Fitting a nanobody to a helical patch on an AraC/XylS-type protein

A hydrophobic patch bordered by charges poses a double problem: a binder has to cover the nonpolar side chains while leaving the nearby charged groups with either water or a polar partner. The site considered here, on an HTH araC/xylS-type domain-containing protein from Bacteroidota, was of this kind, with leucine, isoleucine and phenylalanine lying among glutamates, lysines and arginines. The binder was a nanobody of 113 residues. All structures and outcomes came from computational prediction, and none was confirmed by experiment.

Target sequence: MAKQRFYHLDVPIEKTKLYDIPALEKAKQIIEKDPSEHFFISTLAEKVGLNEFKLKVGFRELFRTSPYQYLVQLRLQQAKSLLEDTDLTINEIADSVGFKSYNGFSTTFKKVYKISPTHYRKMA

Starting nanobody: QVQLQESGGGLVQPGGSLRLSCAASGTDVRLLILGWYRQAPGKERELVASILFSGRALYAESVEGRFTISRDNVKNTLYLQMNSLKPEDTAMYYCRDFLRGSWGQGTQVTVSS

Structure prediction before any mutation:
Amino acid sequence: MAKQRFYHLDVPIEKTKLYDIPALEKAKQIIEKDPSEHFFISTLAEKVGLNEFKLKVGFRELFRTSPYQYLVQLRLQQAKSLLEDTDLTINEIADSVGFKSYNGFSTTFKKVYKISPTHYRKMA
Amino acid sequence: QVQLQESGGGLVQPGGSLRLSCAASGTDVRLLILGWYRQAPGKERELVASILFSGRALYAESVEGRFTISRDNVKNTLYLQMNSLKPEDTAMYYCRDFLRGSWGQGTQVTVSS
């Protein structure tokens, strides 16, 4: 049986409710507890008792960022510390903070910090 | 580090009013997502009001129409104006910063004859 695709009706955008705030805070805490783990938005939403739409909209409204952007931010902060404090290779750091590839890590790190991880380590 | 300090609690008769304050330090109050919780004896803390970055205020049904949350960006302070107080509003009231999970020390509100 083919799956039906549902379009959104012209209804008001569902606003964050007071009761959603504890769930949104829990979602943030789950991301913070282990940023190296990959989570699908659907799984995170299910864990905190929200649908994906409420999670995405509420997380932005409450924390001024998306769950994914927040995850990447945490990974890059951890990578920065490892670059400063350890002898791990760039590949080892990328893997340990949860990036799937050196290229993805290096591109994202440079986008945020404006220099490559290798250059950052030399300056440190 | 964000630090939060509540004040303004006290003893008041039913139908009375109080204004709670939560003084923030360490950052601009506009950059915080703040809410008021309360905890009655033997009960869990419950969220009763929050103010979002946009200034949009959210309230629990039990307090809507009676409580008003606001912030004063000059004094760097969050307020909770509580009107038409009922004995069931008796609780320790706490201010919380949702971004860092920080709590204030609490201020006691007692509504009694």

Residues were numbered sequentially along each chain, without an antibody numbering scheme. In the starting model, the binder's L47, L58 and F98 covered target L18 and I21, while its I33, F53 and L99 gathered around target L62 and F63. Salt bridges joined binder R56 to target E61 and binder R96 to target E25. Each mutant was built on the best design so far and compared with it.

With L58→D in CDR2, binding was predicted to be better. The aspartate rested against target L18 as the leucine had, so that contact did not explain the gain. Elsewhere, the backbones of binder L31 and F53 gained hydrogen bonds to target R64 and E14, respectively, and binder R56 lost its salt bridge, suggesting that the loops had resettled. D58 was carried forward.

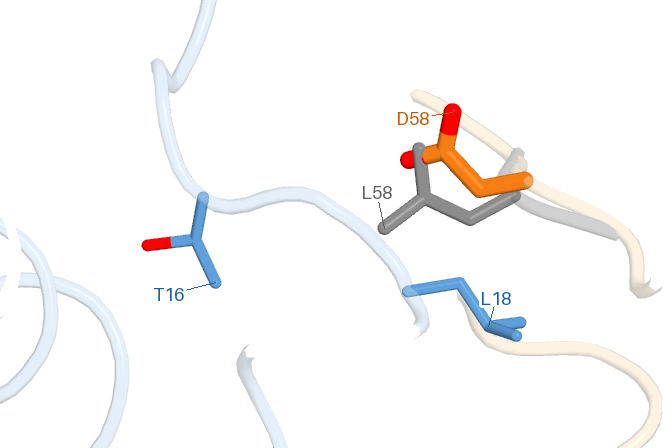
L58→D near target T16 and L18, with the old binder laid onto the new pose, the old side chain gray, the new one orange and target residues blue. The close-ups each come from a single predicted structure, whose polar contacts are dashed; the discussion ignores those that don't recur across predictions.

Predicted affinity after S50→P/F53→V was greatly reduced. Binder S50 had only grazed target L18 and I21, whereas F53 had lain against target R64 and hydrogen-bonded through its backbone to target E14. The mutant could not be placed reliably on the target, and neither mutation could be blamed alone.

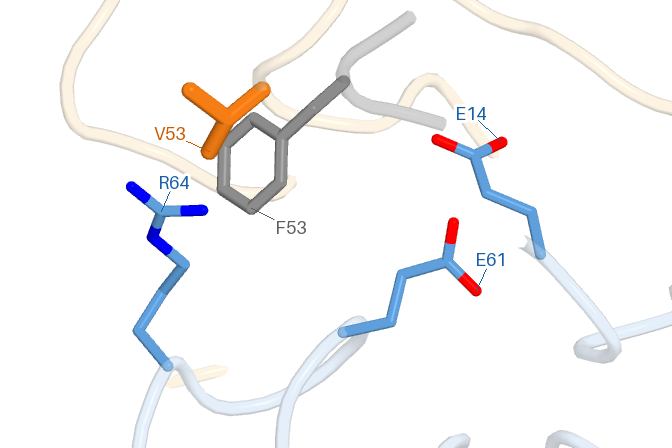
F53→V with target E14, E61 and R64.

Scoring I33→T/F53→R suggested far poorer binding, and no dependable complex emerged. Threonine put a hydroxyl where binder I33, in CDR1, had touched target L62, and arginine put a positive charge at a position facing target R64. Either mismatch could have been costly.

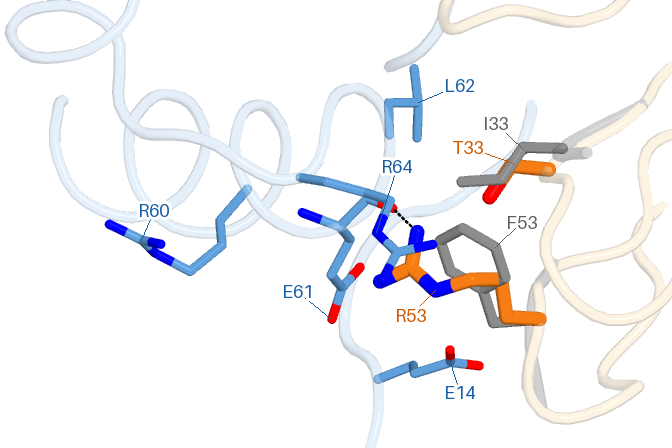
F53→R and I33→T with target E14, R60, E61, L62 and R64.

For a binder carrying S54→D/Y59→R/F98→I, affinity was expected to fall sharply. Binder S54 had hydrogen-bonded to target E14, which an aspartate might repel, and the F98 ring in CDR3 had covered target I21 and E25. Binder Y59 had scarcely reached target L18. Without a trustworthy new pose, the cause remained uncertain.

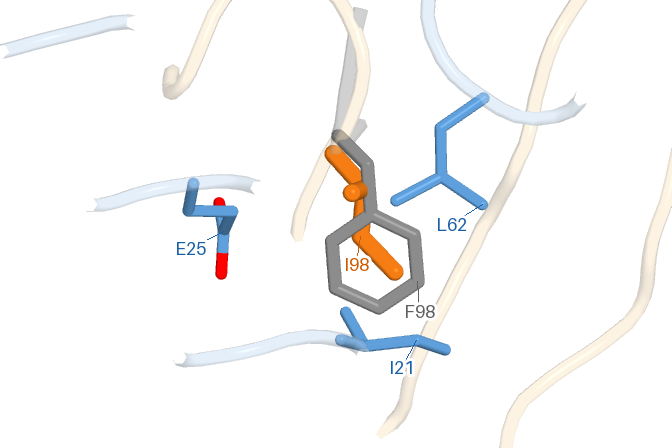
F98→I laid onto the earlier design's pose, with target I21, E25 and L62.

Once I33→A/F53→V/F98→Y was made, modelled binding improved. Alanine still touched target L62. Valine stayed against target R64 and also met target E61, with a hydrogen bond between the two backbones. Tyrosine kept the ring's contacts with target I21 and E25 and extended them to L62 and F63. The smaller side chains may have let the ring settle further across the patch, although no single mutation could take the credit. All three were kept alongside D58.

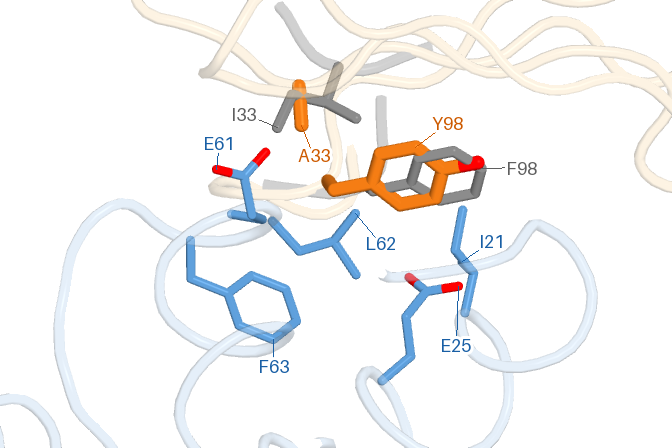
F98→Y and I33→A with target I21, E25, E61, L62 and F63.

Computed affinity after S50→R/L52→A/Y98→N was much lower, with no reliable placement. Binder L52 had leaned on target T16 and E61, and Y98 had spanned the hydrophobic patch. Shrinking both probably sacrificed packing, while an arginine at binder position 50 may have crowded target L18 and I21.

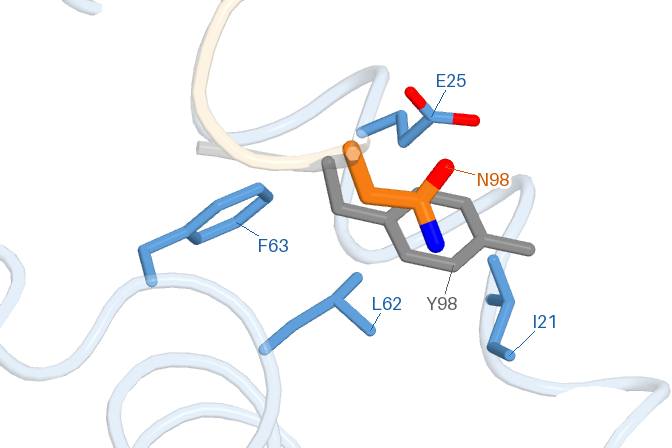
Y98→N laid onto the earlier design's pose, with target I21, E25, L62 and F63.

The prediction for V53→Y pointed to poorer binding. Tyrosine still lay against target E61 and R64, but the backbone hydrogen bond to E61 disappeared, as did the bonds from binder S54 to that glutamate. A regained salt bridge from binder R56 to target E61 did not compensate. The larger ring seemed to disturb the close fit of CDR2.

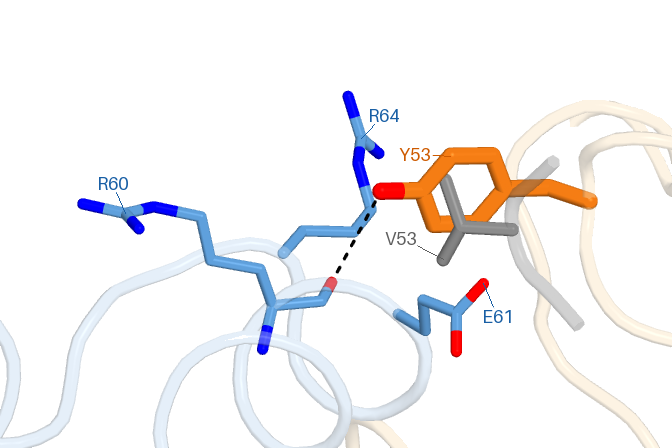
V53→Y with target R60, E61 and R64.

With L52→N in the binder, affinity was expected to drop steeply, and the model found no convincing complex. Asparagine is close to leucine in size but much more polar. This single mutation therefore suggested that the contact with target T16 and E61 relied on nonpolar surface, since even polar residues offer carbon atoms to pack against.

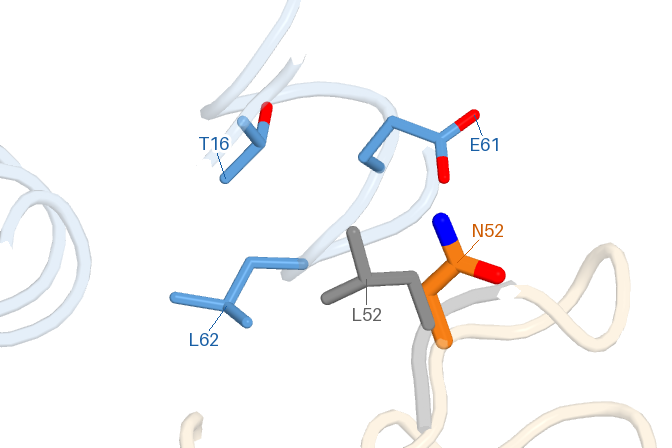
L52→N laid onto the earlier design's pose, with target T16, E61 and L62.

When L52→V/R56→Q was made, predicted binding was comparable. Valine, still nonpolar, preserved the contacts with target T16 and E61. Glutamine stayed against target K15 but lacked the arginine's hydrogen bond to the backbone of target T16, which appeared dispensable in this combination. The pair was not adopted.

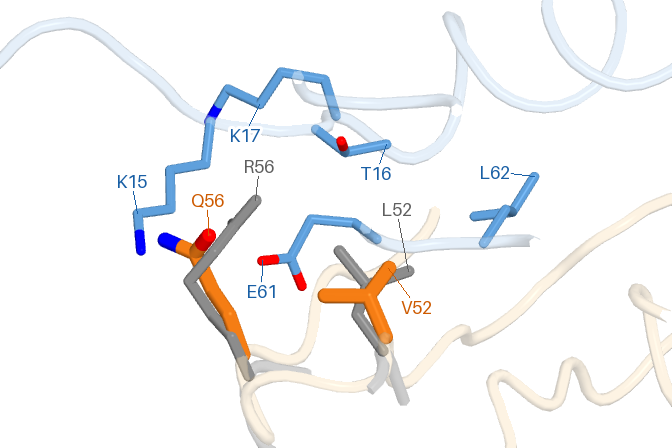
L52→V and R56→Q with target K15, T16, K17, E61 and L62.

Modelled affinity after S50→T/L52→G was far lower, and the binder's position became uncertain. Glycine removed the side chain that had met target T16 and E61 and may have loosened the loop. The threonine's added methyl group near target L18 and I21 could also have contributed.

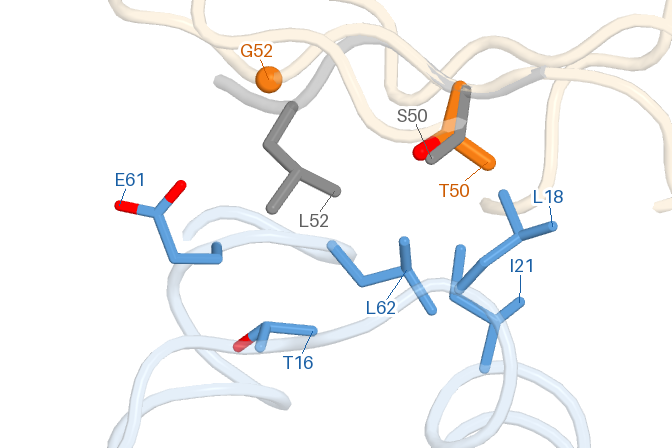
L52→G and S50→T laid onto the earlier design's pose, with target T16, L18, I21, E61 and L62.

Scoring L31→I suggested essentially unchanged binding. Isoleucine remained against target R64, although the backbone hydrogen bond to it was lost, along with the contact between binder Y98 and target F63. Neither interaction seemed essential, and the best design so far retained leucine.

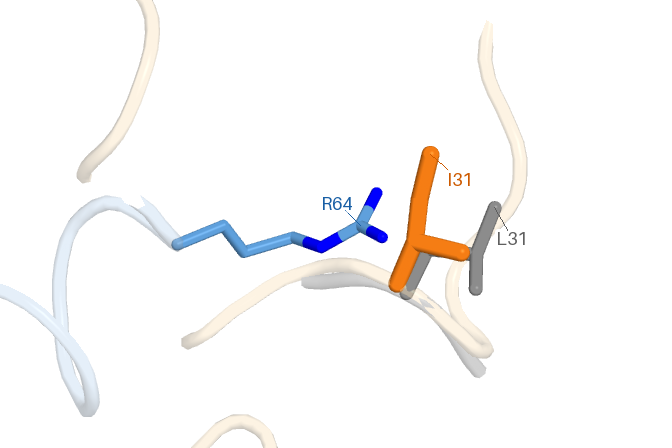
L31→I beside target R64.

A binder bearing L31→N/D58→E/Y98→L was predicted to lose much of its affinity, and it yielded no credible pose. Binder L31 had touched target R64, and D58 had hydrogen-bonded to the backbone of target L18. The longer glutamate may have overshot that partner, while leucine lacked the broad ring that had reached from target I21 to F63.

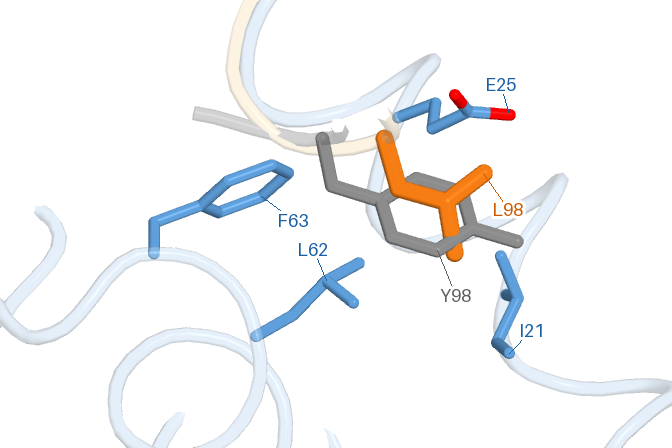
Y98→L with target I21, E25, L62 and F63.

With L31→N/S50→P, binding was computed to be better. Proline sat against target L18 and I21, which serine had only brushed, plausibly filling a nonpolar gap. Asparagine largely withdrew from target R64, and binder R100 came near that like charge, yet the pair was carried forward. Both mutations had appeared earlier in much poorer mutants, a reminder that a combination's result need not hold for each of its parts.

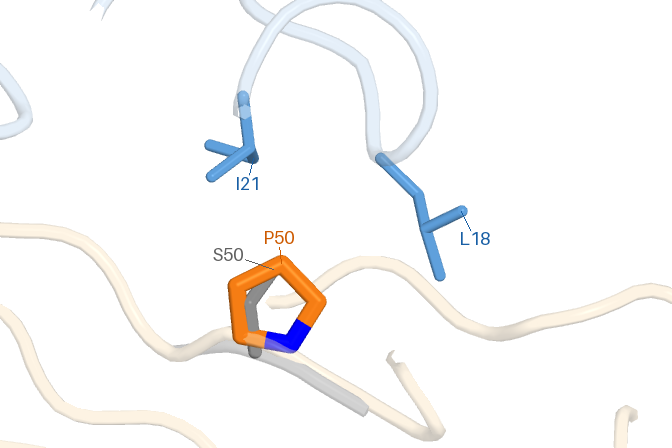
S50→P with target L18 and I21.

Expected affinity after N31→Q/D58→V/Y98→F was greatly reduced. Glutamine remained marginal at target R64, and phenylalanine touched the same target residues as tyrosine. Valine lay against target K17 and L18 but could not accept the hydrogen bond from the L18 backbone, and binder S54 lost its bonds to target E61. These polar losses offered a plausible explanation, despite new interactions from binder Y37 to target E25 and binder R56 to target E61.

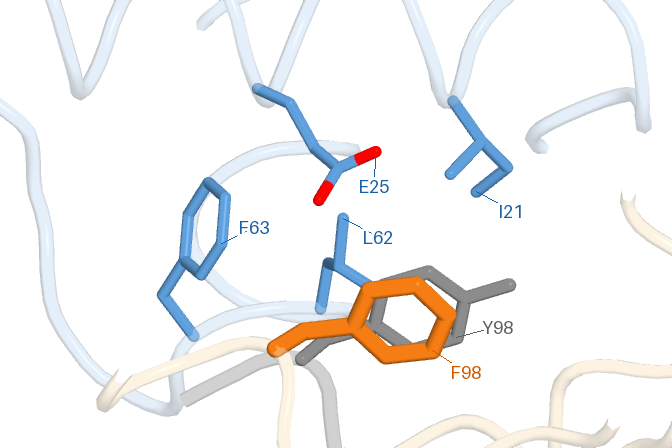
Y98→F with target I21, E25, L62 and F63.

The calculation for L52→T/Y98→F indicated far poorer binding. Threonine gained a hydrogen bond to target E61 but lost contact with target T16, while phenylalanine kept target I21 and L62 but no longer reached E25 or F63. Thinner packing at either position may have outweighed the new bond.

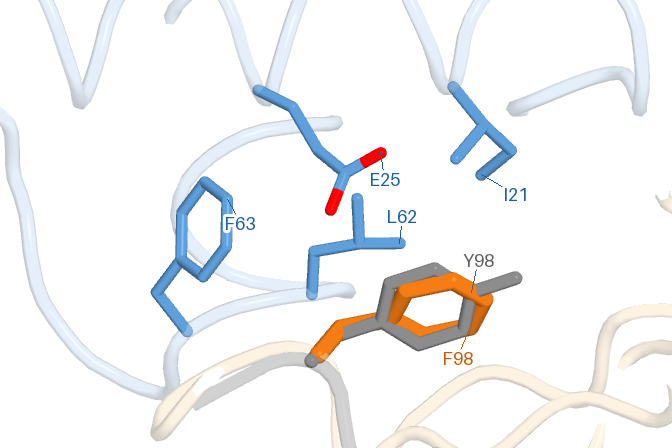
Y98→F beside target I21, E25, L62 and F63.

For a binder carrying L52→Y/L99→W, affinity was predicted to hold steady. Tyrosine added hydrogen bonds to the backbones of target T16 and L18 and reached target I21 and L62. Tryptophan kept the backbone bond to target K28 and spread beyond target F63 onto K28, T65 and Y70. However, binder S54 again lost its bonds to target E61, perhaps cancelling the gains. The pair was not kept.

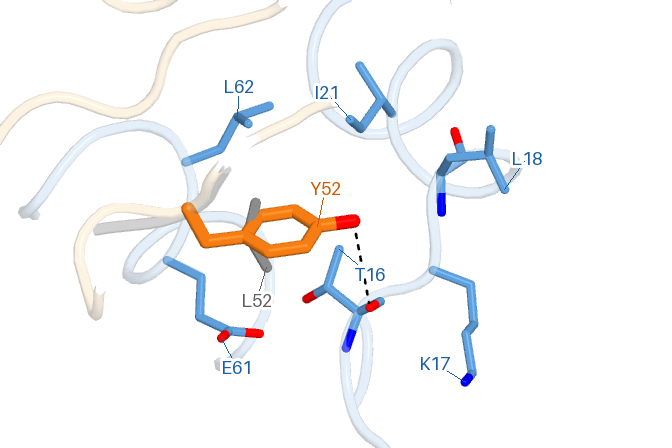
L52→Y with target T16, K17, L18, I21, E61 and L62.

The best design overall carried L31→N/I33→A/S50→P/F53→V/L58→D/F98→Y. It was predicted to bind far better than the starting nanobody, with a confidently modelled interface.

Final nanobody: QVQLQESGGGLVQPGGSLRLSCAASGTDVRNLALGWYRQAPGKERELVAPILVSGRADYAESVEGRFTISRDNVKNTLYLQMNSLKPEDTAMYYCRDYLRGSWGQGTQVTVSS

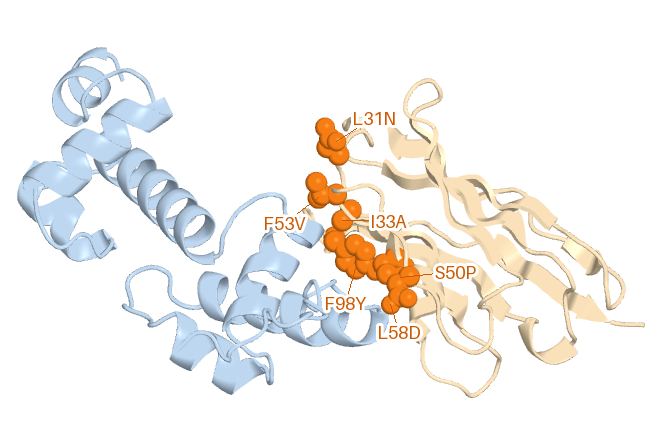
The whole final complex, with the target pale blue, the binder pale orange and side chains that differ from the start as orange spheres.

Taken together, the predictions favored a close nonpolar cover for the patch: binder L47 and P50 on target L18 and I21, a small A33 on target L62, L99 on target F63, and Y98 bridging the two sides. Every replacement of that tyrosine fared much worse, though always alongside other mutations. Binder position 52 appeared to need substantial nonpolar surface against target T16 and E61, which leucine, valine or tyrosine could supply, while at position 53 compact valine was preferred to tyrosine.

Around the rim, the favored design used short polar side chains, with binder S54 bonding to target E61 and binder D58 to the backbone of target L18, and it kept the salt bridge from binder R96 to target E25. The predictions argued against a tiny or small polar residue at binder position 52 and, less directly, against losing the ring at 98 or replacing the aspartate at 58. They gave no reason to add bulk or a salt bridge at the expense of the hydrogen bonds already made by CDR2.